Scientist: The target is a MarR family winged helix-turn-helix transcriptional regulator from an unclassified Amycolatopsis.

Target sequence: MSTEHEKLVDELLLKSRELSTETVMFHTAIAILRDLSAVESKVLDYVARLGPLTPKELAEYAGLAPASITALIDRLERKQMVTRSPHPDDRRKVLVGVEEETIERAVSLWDHIVAATRELANDYSEGELRTVIGFLEKAAAVTHESTLRITRRSLE

Starting binder: SKYKSPDEVQEAAFAIIEVYGNLISGGADDEELLSEFKTLAMKALALLREPELDFDEAEKVLDAMQEVVEKLQ

This is the structural model for those sequences.
Amino acid sequence: MSTEHEKLVDELLLKSRELSTETVMFHTAIAILRDLSAVESKVLDYVARLGPLTPKELAEYAGLAPASITALIDRLERKQMVTRSPHPDDRRKVLVGVEEETIERAVSLWDHIVAATRELANDYSEGELRTVIGFLEKAAAVTHESTLRITRRSLE
Amino acid sequence: SKYKSPDEVQEAAFAIIEVYGNLISGGADDEELLSEFKTLAMKALALLREPELDFDEAEKVLDAMQEVVEKLQ
């Protein structure tokens, strides 16, 4: 590895940390505006963006235990933000979806960051975008595994 | 101010917001207190975004946030 490559890696780590801080601030503001806990707001976002999901899928996305996701879905349903319906392929399973009005409100909070990101992307070639997408996918996977390693260590 | 860095203010703010989130999840529903906390929390987040953090104002806002949390318990 060259010295210049090492400097770029150090800069990448610094910029990744800066982006992470901004992401946390943004999600915190959204949760507060919604009168939700951070976890409740994150789960609402998963359902709004990915469409109807089973509680198992939501637990996996949110990194929550099955009992915790069930209680969280109950709270969101009482707040009239999500609904439960029978799964089309297996009536014993449940799909969690968002109310249509809730979807509209959830999406509008993201309008500026989505539009600004689309404009930012215009500064990059297709090849550059593929590289960035590839890095982001791998970075998400590294972060997920690192989180699991920490939680497993605390249980030992 | 009792805070010596923006990181200390941020950590304190997020700790209070986390306690608040637990109270909401537990069923806290006093509309006036919830509205007051929302206003204070958004002000705290805005202060953290200023180029130069006003530590005295941040302390006042965080103290007020803590008082609301205590009333909700």

Colleague: Every structure here, and every gain, loss or tie, is computed rather than measured.

Scientist: The first trial is Ser25Asn, in the binder's first helix. The serine hydrogen-bonds to the target's Glu40 and rests against Arg75.

Colleague: It ranks lower than the starting design, which remains the baseline. The model cannot place this binder with confidence, so there are no new contacts to explain the drop.

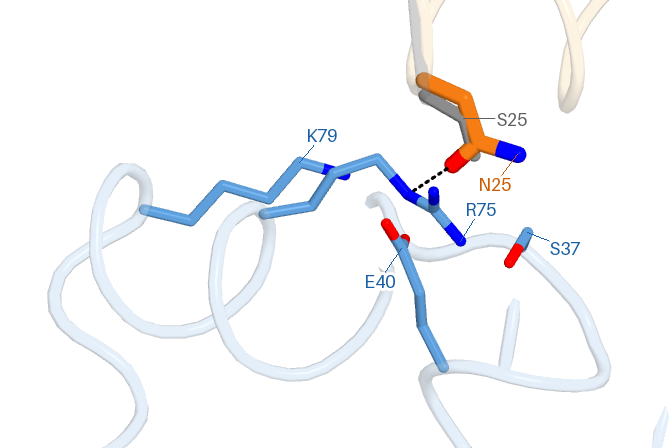
Ser25Asn near the target's Ser37, Glu40, Arg75 and Lys79, with the old side chain gray, the new one orange and target residues blue. Throughout, dashed lines are the polar contacts of just the one model drawn; the discussion ignores those that don't recur across predictions.

Scientist: What about Ile17Leu + Ser25Asn? Ile17, also in the first helix, lies against the target's Thr28 and Ile32.

Colleague: Predicted affinity is lower, and the placement is again uncertain. Ser25Asn ranks lower by itself, so this says little about leucine.

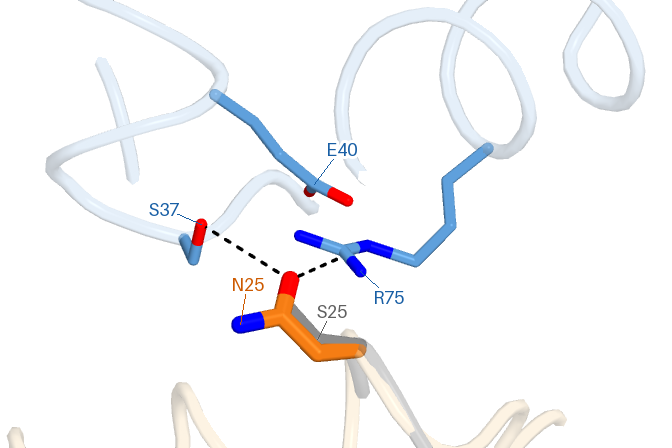
Ser25Asn with the target's Ser37, Glu40 and Arg75.

Scientist: Next is Tyr20Arg, on the same helix. The tyrosine has no consistent contact with the target.

Colleague: This design is far more likely to bind, by the model, and becomes the baseline. Arg20 lies along the target's Ile32 and hydrogen-bonds to the backbone of Leu36, in a loop. Arginine probably suits the spot because its long stem can cover a hydrophobic side chain while its tip donates a hydrogen bond. The binder's Ser25 loses its bond to Glu40 along the way.

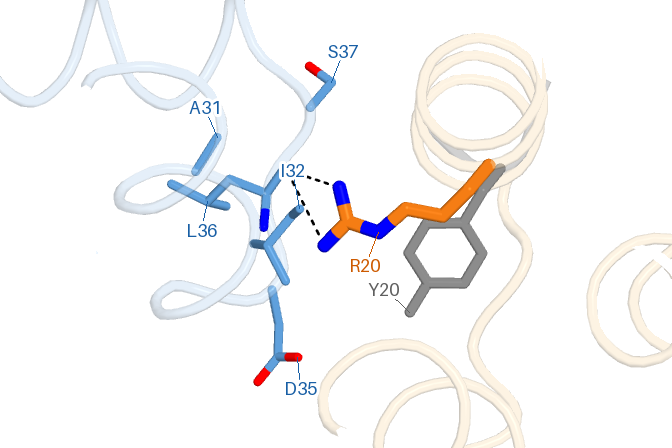
Tyr20Arg beside the target's Ala31, Ile32, Asp35, Leu36 and Ser37.

Scientist: Ser25 now only grazes the target's Ser37, Glu40 and Arg75. How does Ser25Tyr fare?

Colleague: It ranks below the baseline. The tyrosine reaches the target's Val39 and Leu72 and hydrogen-bonds to the backbone of Ser68, while its own backbone bonds to Arg75. Those added contacts don't explain the loss.

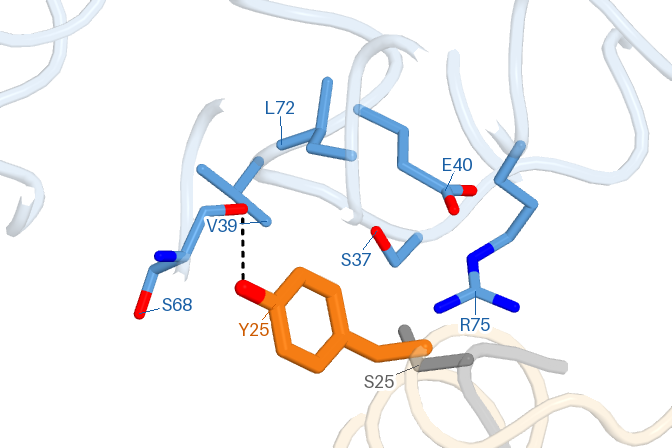
Ser25Tyr among the target's Ser37, Val39, Glu40, Ser68, Leu72 and Arg75.

Scientist: In the binder's second helix, Leu45 sits against the target's Met25 and Ala29. What does Leu45Trp do?

Colleague: Predicted affinity is about the same, so leucine stays. The tryptophan touches Met25 and Thr28 and hydrogen-bonds to Met25's backbone, and the binder's Phe14 also reaches Thr28. The Ala29 contact is gone, though. There seems to be room for a large ring, with no net benefit from this one.

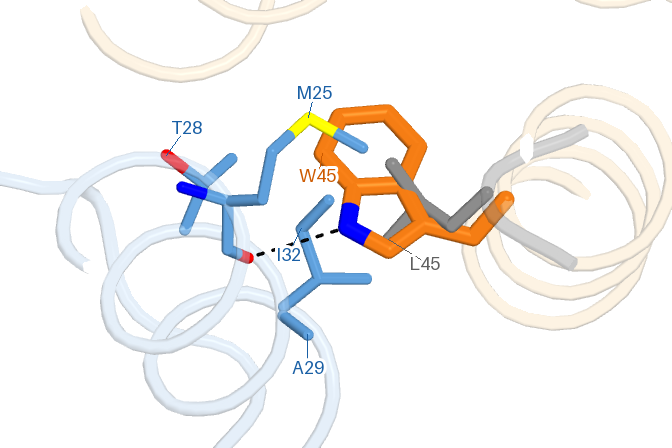
Leu45Trp against the target's Met25, Thr28, Ala29 and Ile32.

Scientist: And Ser25His, replacing the serine that skims the target's Ser37, Glu40 and Arg75?

Colleague: By the model, it is less likely to bind. Histidine leans on Arg75 and hydrogen-bonds to it through both side chain and backbone. That looks favorable, so the contacts leave the result unexplained.

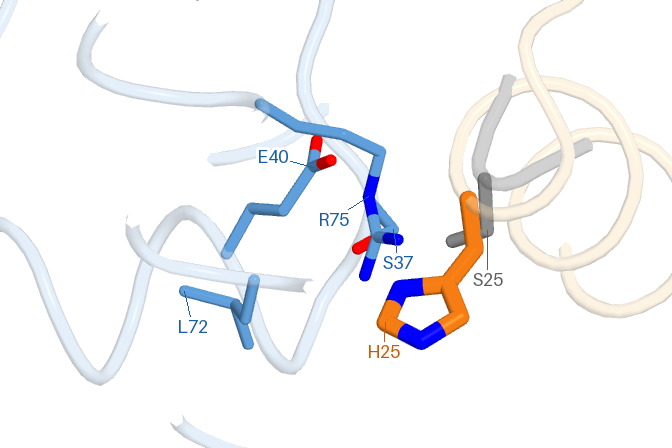
Ser25His with the target's Ser37, Glu40, Leu72 and Arg75.

Scientist: Take Ile24Arg + Lys38Arg. Ile24, in the first helix, touches the target's Leu36. Lys38, in the second, lies across Ile32 and Leu33 and forms a salt bridge with Asp35.

Colleague: The pair ranks lower. Arg38 keeps the lysine's contacts, but Arg24 only brushes the target's Arg78, and the binder shifts. Its Ile17 leaves Thr28, and its Arg20 gives up Ile32 and the Leu36 backbone for Asp35, ending up near the positive Lys79. That rearrangement may be the cost, though neither change is tested alone.

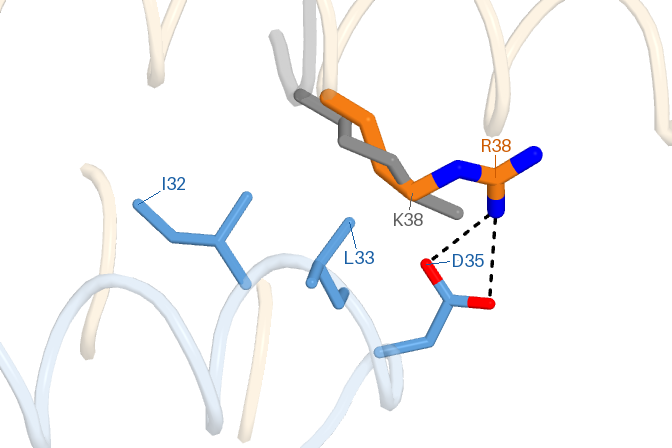
Lys38Arg beside the target's Ile32, Leu33 and Asp35.

Scientist: Now Met42His + Arg49Phe, both in the second helix. Met42 nestles against the target's Ala29, Ile32 and Leu33, and Arg49 makes a salt bridge with Glu22.

Colleague: Predicted affinity is much lower. His42 still touches Ile32 and Leu33 and hydrogen-bonds to Ala29's backbone, while Phe49 rests on the target's Met25. A polar ring now occupies a hydrophobic patch, and the salt bridge is gone. Either could account for the drop.

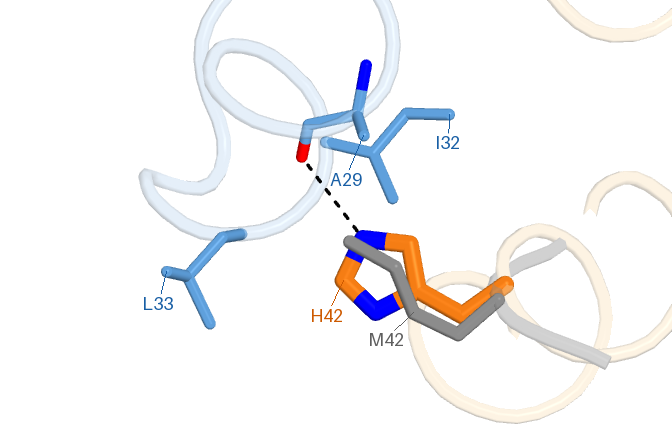
Met42His against the target's Ala29, Ile32 and Leu33.

Scientist: What happens with Gly21Tyr + Lys38Asn? Gly21, in the first helix, just reaches the target's Ser37. Lys38 has its contacts with Ile32, Leu33 and Asp35.

Colleague: That ranks far lower, and no reliable complex emerges. Tyrosine might crowd the target's loop, and asparagine lacks the charge for a salt bridge, but their effects can't be separated.

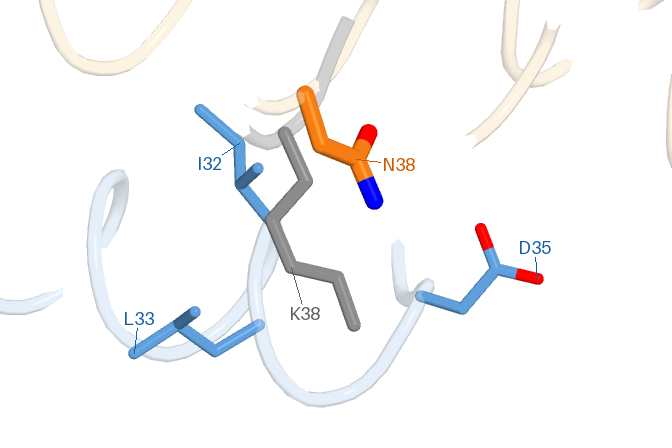
Lys38Asn with the target's Ile32, Leu33 and Asp35.

Scientist: Then Arg20Phe + Ile24Arg. Arg20 covers the target's Ile32 and bonds to the Leu36 backbone, and Ile24 touches Leu36 too.

Colleague: The model makes this one far less likely to bind and can't settle on a placement. Phenylalanine cannot supply arginine's hydrogen bond, and position 24 trades a hydrophobic side chain for a charged one. Both may matter.

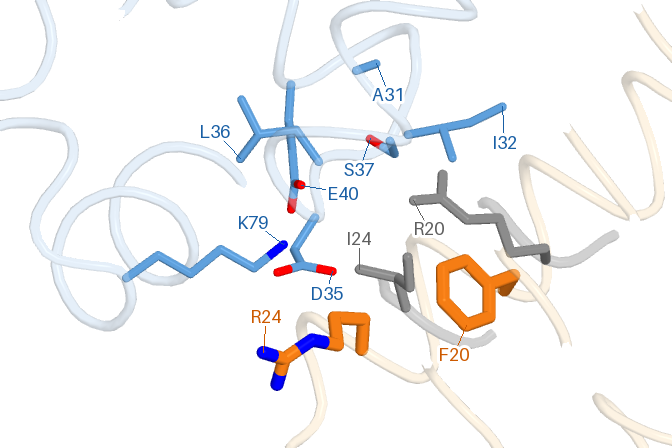
Ile24Arg + Arg20Phe near the target's Ala31, Ile32, Asp35, Leu36, Ser37, Glu40 and Lys79.

Scientist: How about Ile24Lys alone, replacing the isoleucine against the target's Leu36?

Colleague: Predicted affinity falls sharply. Lys24 finds no lasting partner, and the binder's Arg20 leaves Ile32 and the Leu36 backbone for a salt bridge with Asp35. The binder's Gly21 backbone bonds to Lys79 and its Leu45 meets Thr28, apparently without making up the loss. A positive charge may be unwelcome so near the target's Arg75 and Lys79, which would fit the Ile24Arg designs too.

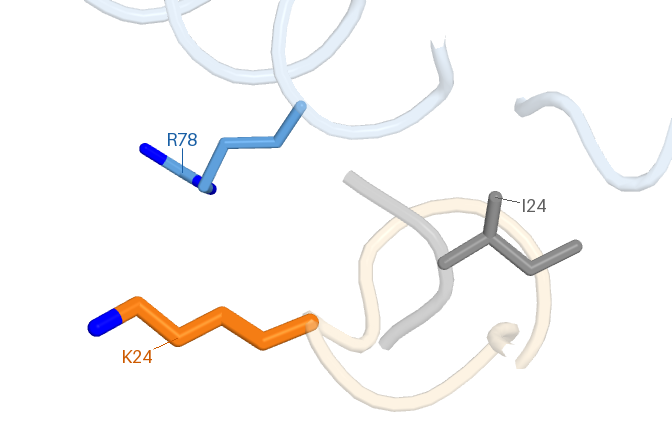
Ile24Lys with the target's Arg78, the old binder laid onto the new pose.

Scientist: Gly21Ala adds a methyl group where the binder hardly touches the target's Ser37. What follows?

Colleague: It ranks lower. The alanine now presses against Ser37, which doesn't itself explain a loss. Space may be tight beside this loop, as the design containing Gly21Tyr would also suggest.

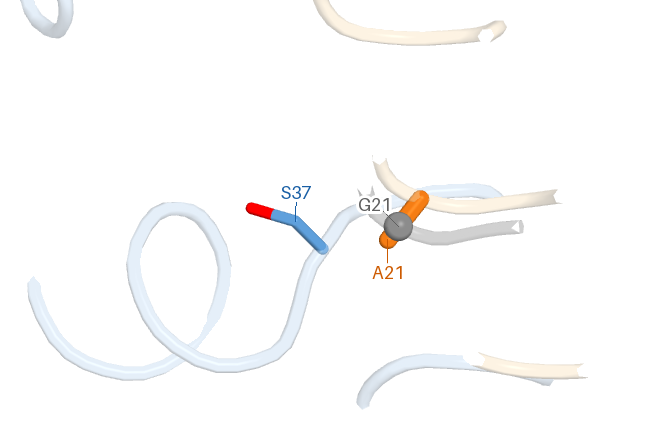
Gly21Ala next to the target's Ser37.

Scientist: Lys38Glu reverses the charge of the residue that spans the target's Ile32 and Leu33 and pairs with Asp35.

Colleague: The binder is then much less likely to bind, by the model. Glu38 still touches Ile32 and Leu33, but puts a negative charge next to Asp35. With the packing retained, the swap from attraction to repulsion is the likely cause.

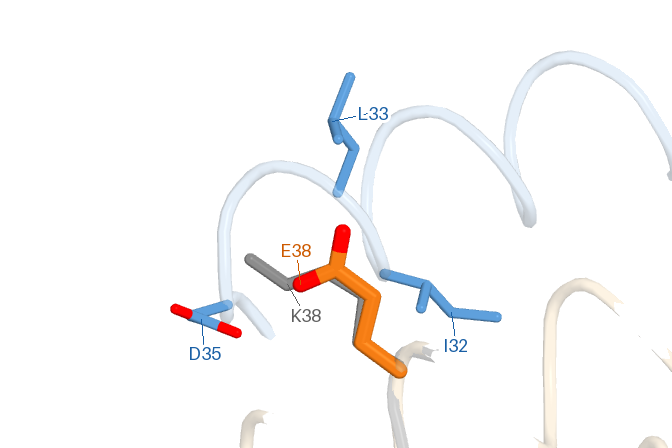
Lys38Glu beside the target's Ile32, Leu33 and Asp35.

Scientist: And Arg20Phe + Met42Ile? Arg20 holds the target's Ile32 and the Leu36 backbone, while Met42 meets Ala29, Ile32 and Leu33.

Colleague: It ranks far below the baseline, with no trustworthy placement. Both designs containing Phe20 fare badly, consistent with arginine mattering there. Each carries a second change, however, and a branched isoleucine might fit less well than flexible methionine.

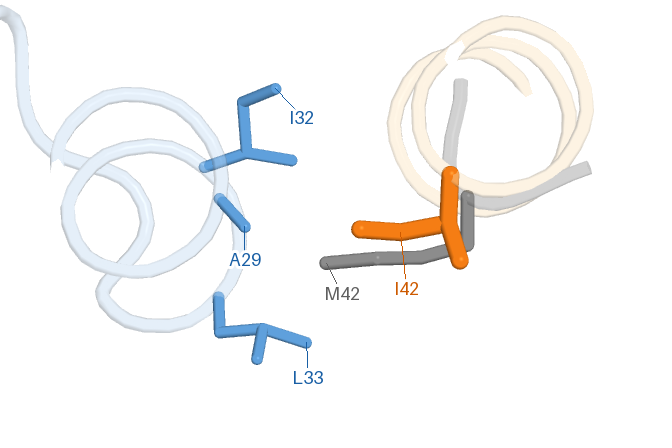
Met42Ile with the target's Ala29, Ile32 and Leu33.

Scientist: Consider Ser25Glu. The serine still makes only glancing contact with the target's Ser37, Glu40 and Arg75.

Colleague: Predicted affinity is higher, and this becomes the baseline. Glu25 hydrogen-bonds to Ser37, lies against Ser37, Glu40 and Arg75, and bonds to Arg75 through its backbone. Tyrosine and histidine make that backbone bond too, so it is unlikely to be the reason. The Ser37 bond and a negative charge near Arg75 plausibly set glutamate apart, despite the nearby Glu40.

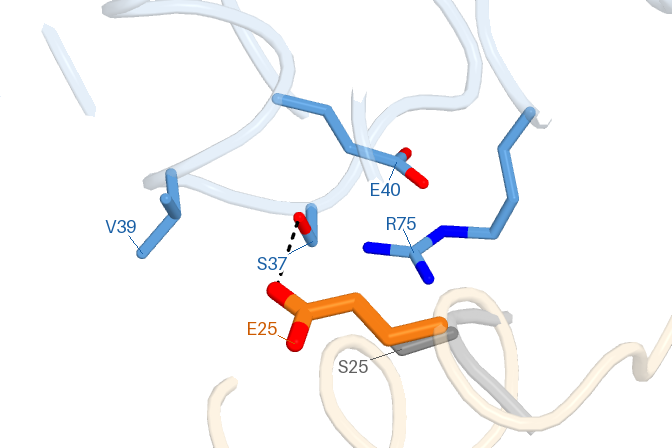
Ser25Glu among the target's Ser37, Val39, Glu40 and Arg75.

Scientist: Earlier in the first helix, Gln10 brushes the target's Thr21 and Met25. What does Gln10Met give?

Colleague: The ranking is essentially unchanged, and glutamine stays. Met10 sits more firmly on both residues, and the binder's Leu48 also settles against Met25. Extra hydrophobic contact at this end of the interface seems to add little.

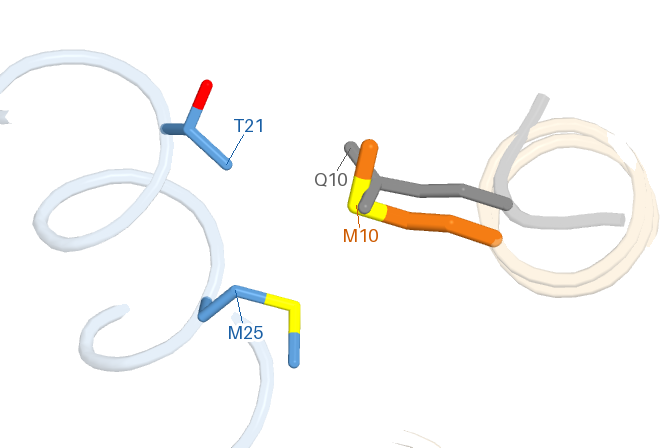
Gln10Met with the target's Thr21 and Met25.

Scientist: What does Ile24Lys do with Glu25 beside it? In this baseline, Ile24 lightly touches the target's Asp35, Leu36, Ser37, Glu40, Arg75 and Lys79.

Colleague: Predicted affinity is again far lower. Lys24 holds no steady contact, and the binder shifts. Its Arg20 turns from Ile32 and Leu36 to Asp35, its Gly21 and Leu45 again pick up Lys79 and Thr28, and its Ile17 loses Thr28. Even with such light contacts, isoleucine seems to permit a seating that lysine disrupts.

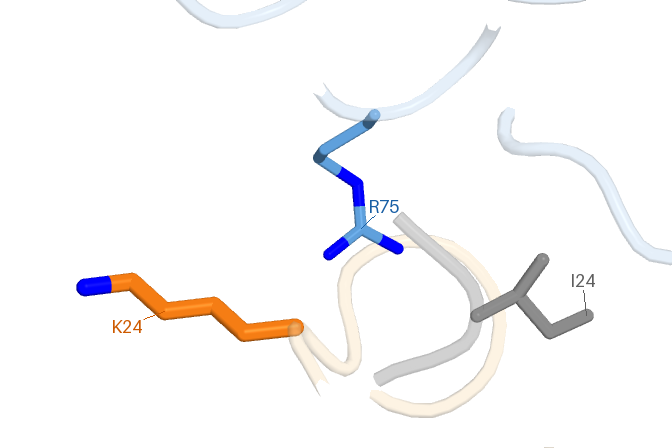
Ile24Lys with the target's Arg75, the old binder laid onto the new pose.

Scientist: Next comes Leu45Phe + Leu72Met. Leu45 rests on the target's Met25 and Ala29. The binder's Leu72, in its third helix, has no regular contact with the target.

Colleague: This ranks higher, and both changes enter the baseline. Phe45 keeps Met25 and Ala29 and adds Thr28 and Ile32, while the binder's Leu34 now touches Asp35. Met72 stays off the interface. Phenylalanine may fill the patch better than leucine or tryptophan, which each cover only part of it, but without a separate test a role for Met72 remains possible.

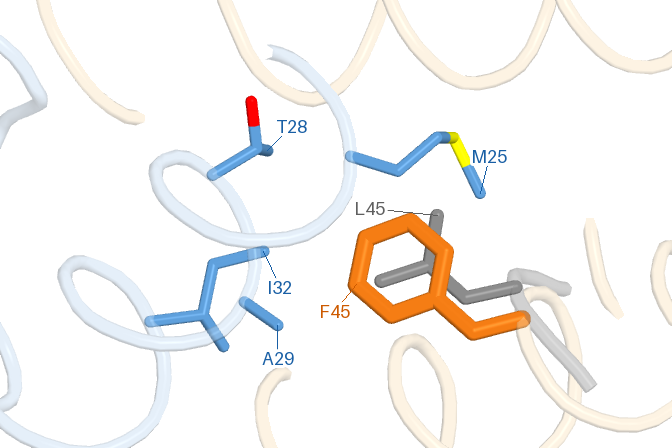
Leu45Phe against the target's Met25, Thr28, Ala29 and Ile32.

Scientist: And Leu48Ala, in the second helix, where the leucine only skims the target's Met25?

Colleague: By the model, it is about as likely to bind, so the baseline stands. Ala48 makes no consistent contact. The binder's Phe14 gains Thr28, while its Met42 loses Ala29 and its Phe45 loses Ile32. Leu48 appears to contribute little.

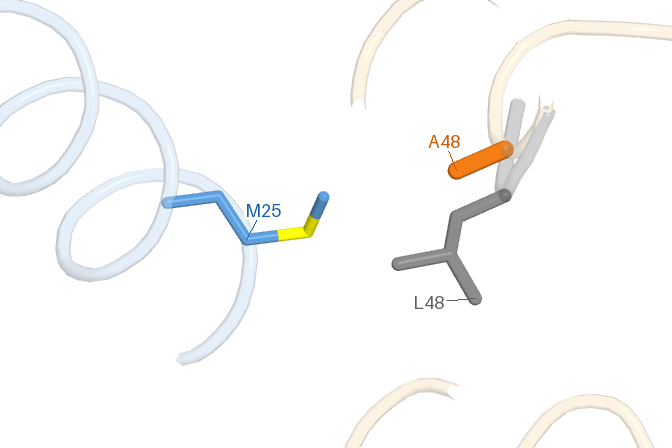
Leu48Ala near the target's Met25.

Scientist: Which design is best overall?

Colleague: The one carrying Tyr20Arg + Ser25Glu + Leu45Phe + Leu72Met. It ranks far above the start, and its interface is predicted with confidence.

Final binder: SKYKSPDEVQEAAFAIIEVRGNLIEGGADDEELLSEFKTLAMKAFALLREPELDFDEAEKVLDAMQEVVEKMQ

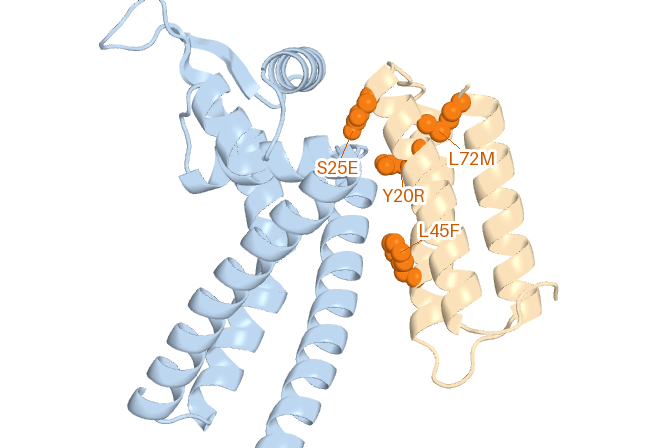
The whole final complex, with the target pale blue, the binder pale orange and side chains that differ from the start as orange spheres.

Scientist: So what does this target want from a binder?

Colleague: The predictions favor hydrophobic cover over the target's helix from Val24 to Leu33. The binder supplies it with Phe14, Ile17, Ala41, Met42 and Phe45, all but Phe14 converging on Ile32.

At the neighboring loop, they favor specific polar partners. Arginine at binder position 20 reaches the Leu36 backbone and gives the clearest gain. A long, positive side chain at 38 pairs with Asp35, and glutamate at 25 bonds to Ser37 beside Arg75. Position 21 does best as glycine and 24 as isoleucine, while 10 and 48 tolerate the changes tried.

They disfavor a positive charge at 24, a negative one at 38, added bulk at 21, and asparagine, histidine or tyrosine at 25. Replacing Arg20, Met42 or Arg49 also looks risky, though that evidence comes from paired changes. Extra contacts alone don't ensure higher predicted affinity, especially when they come at the expense of Arg20's hold on Ile32 and Leu36.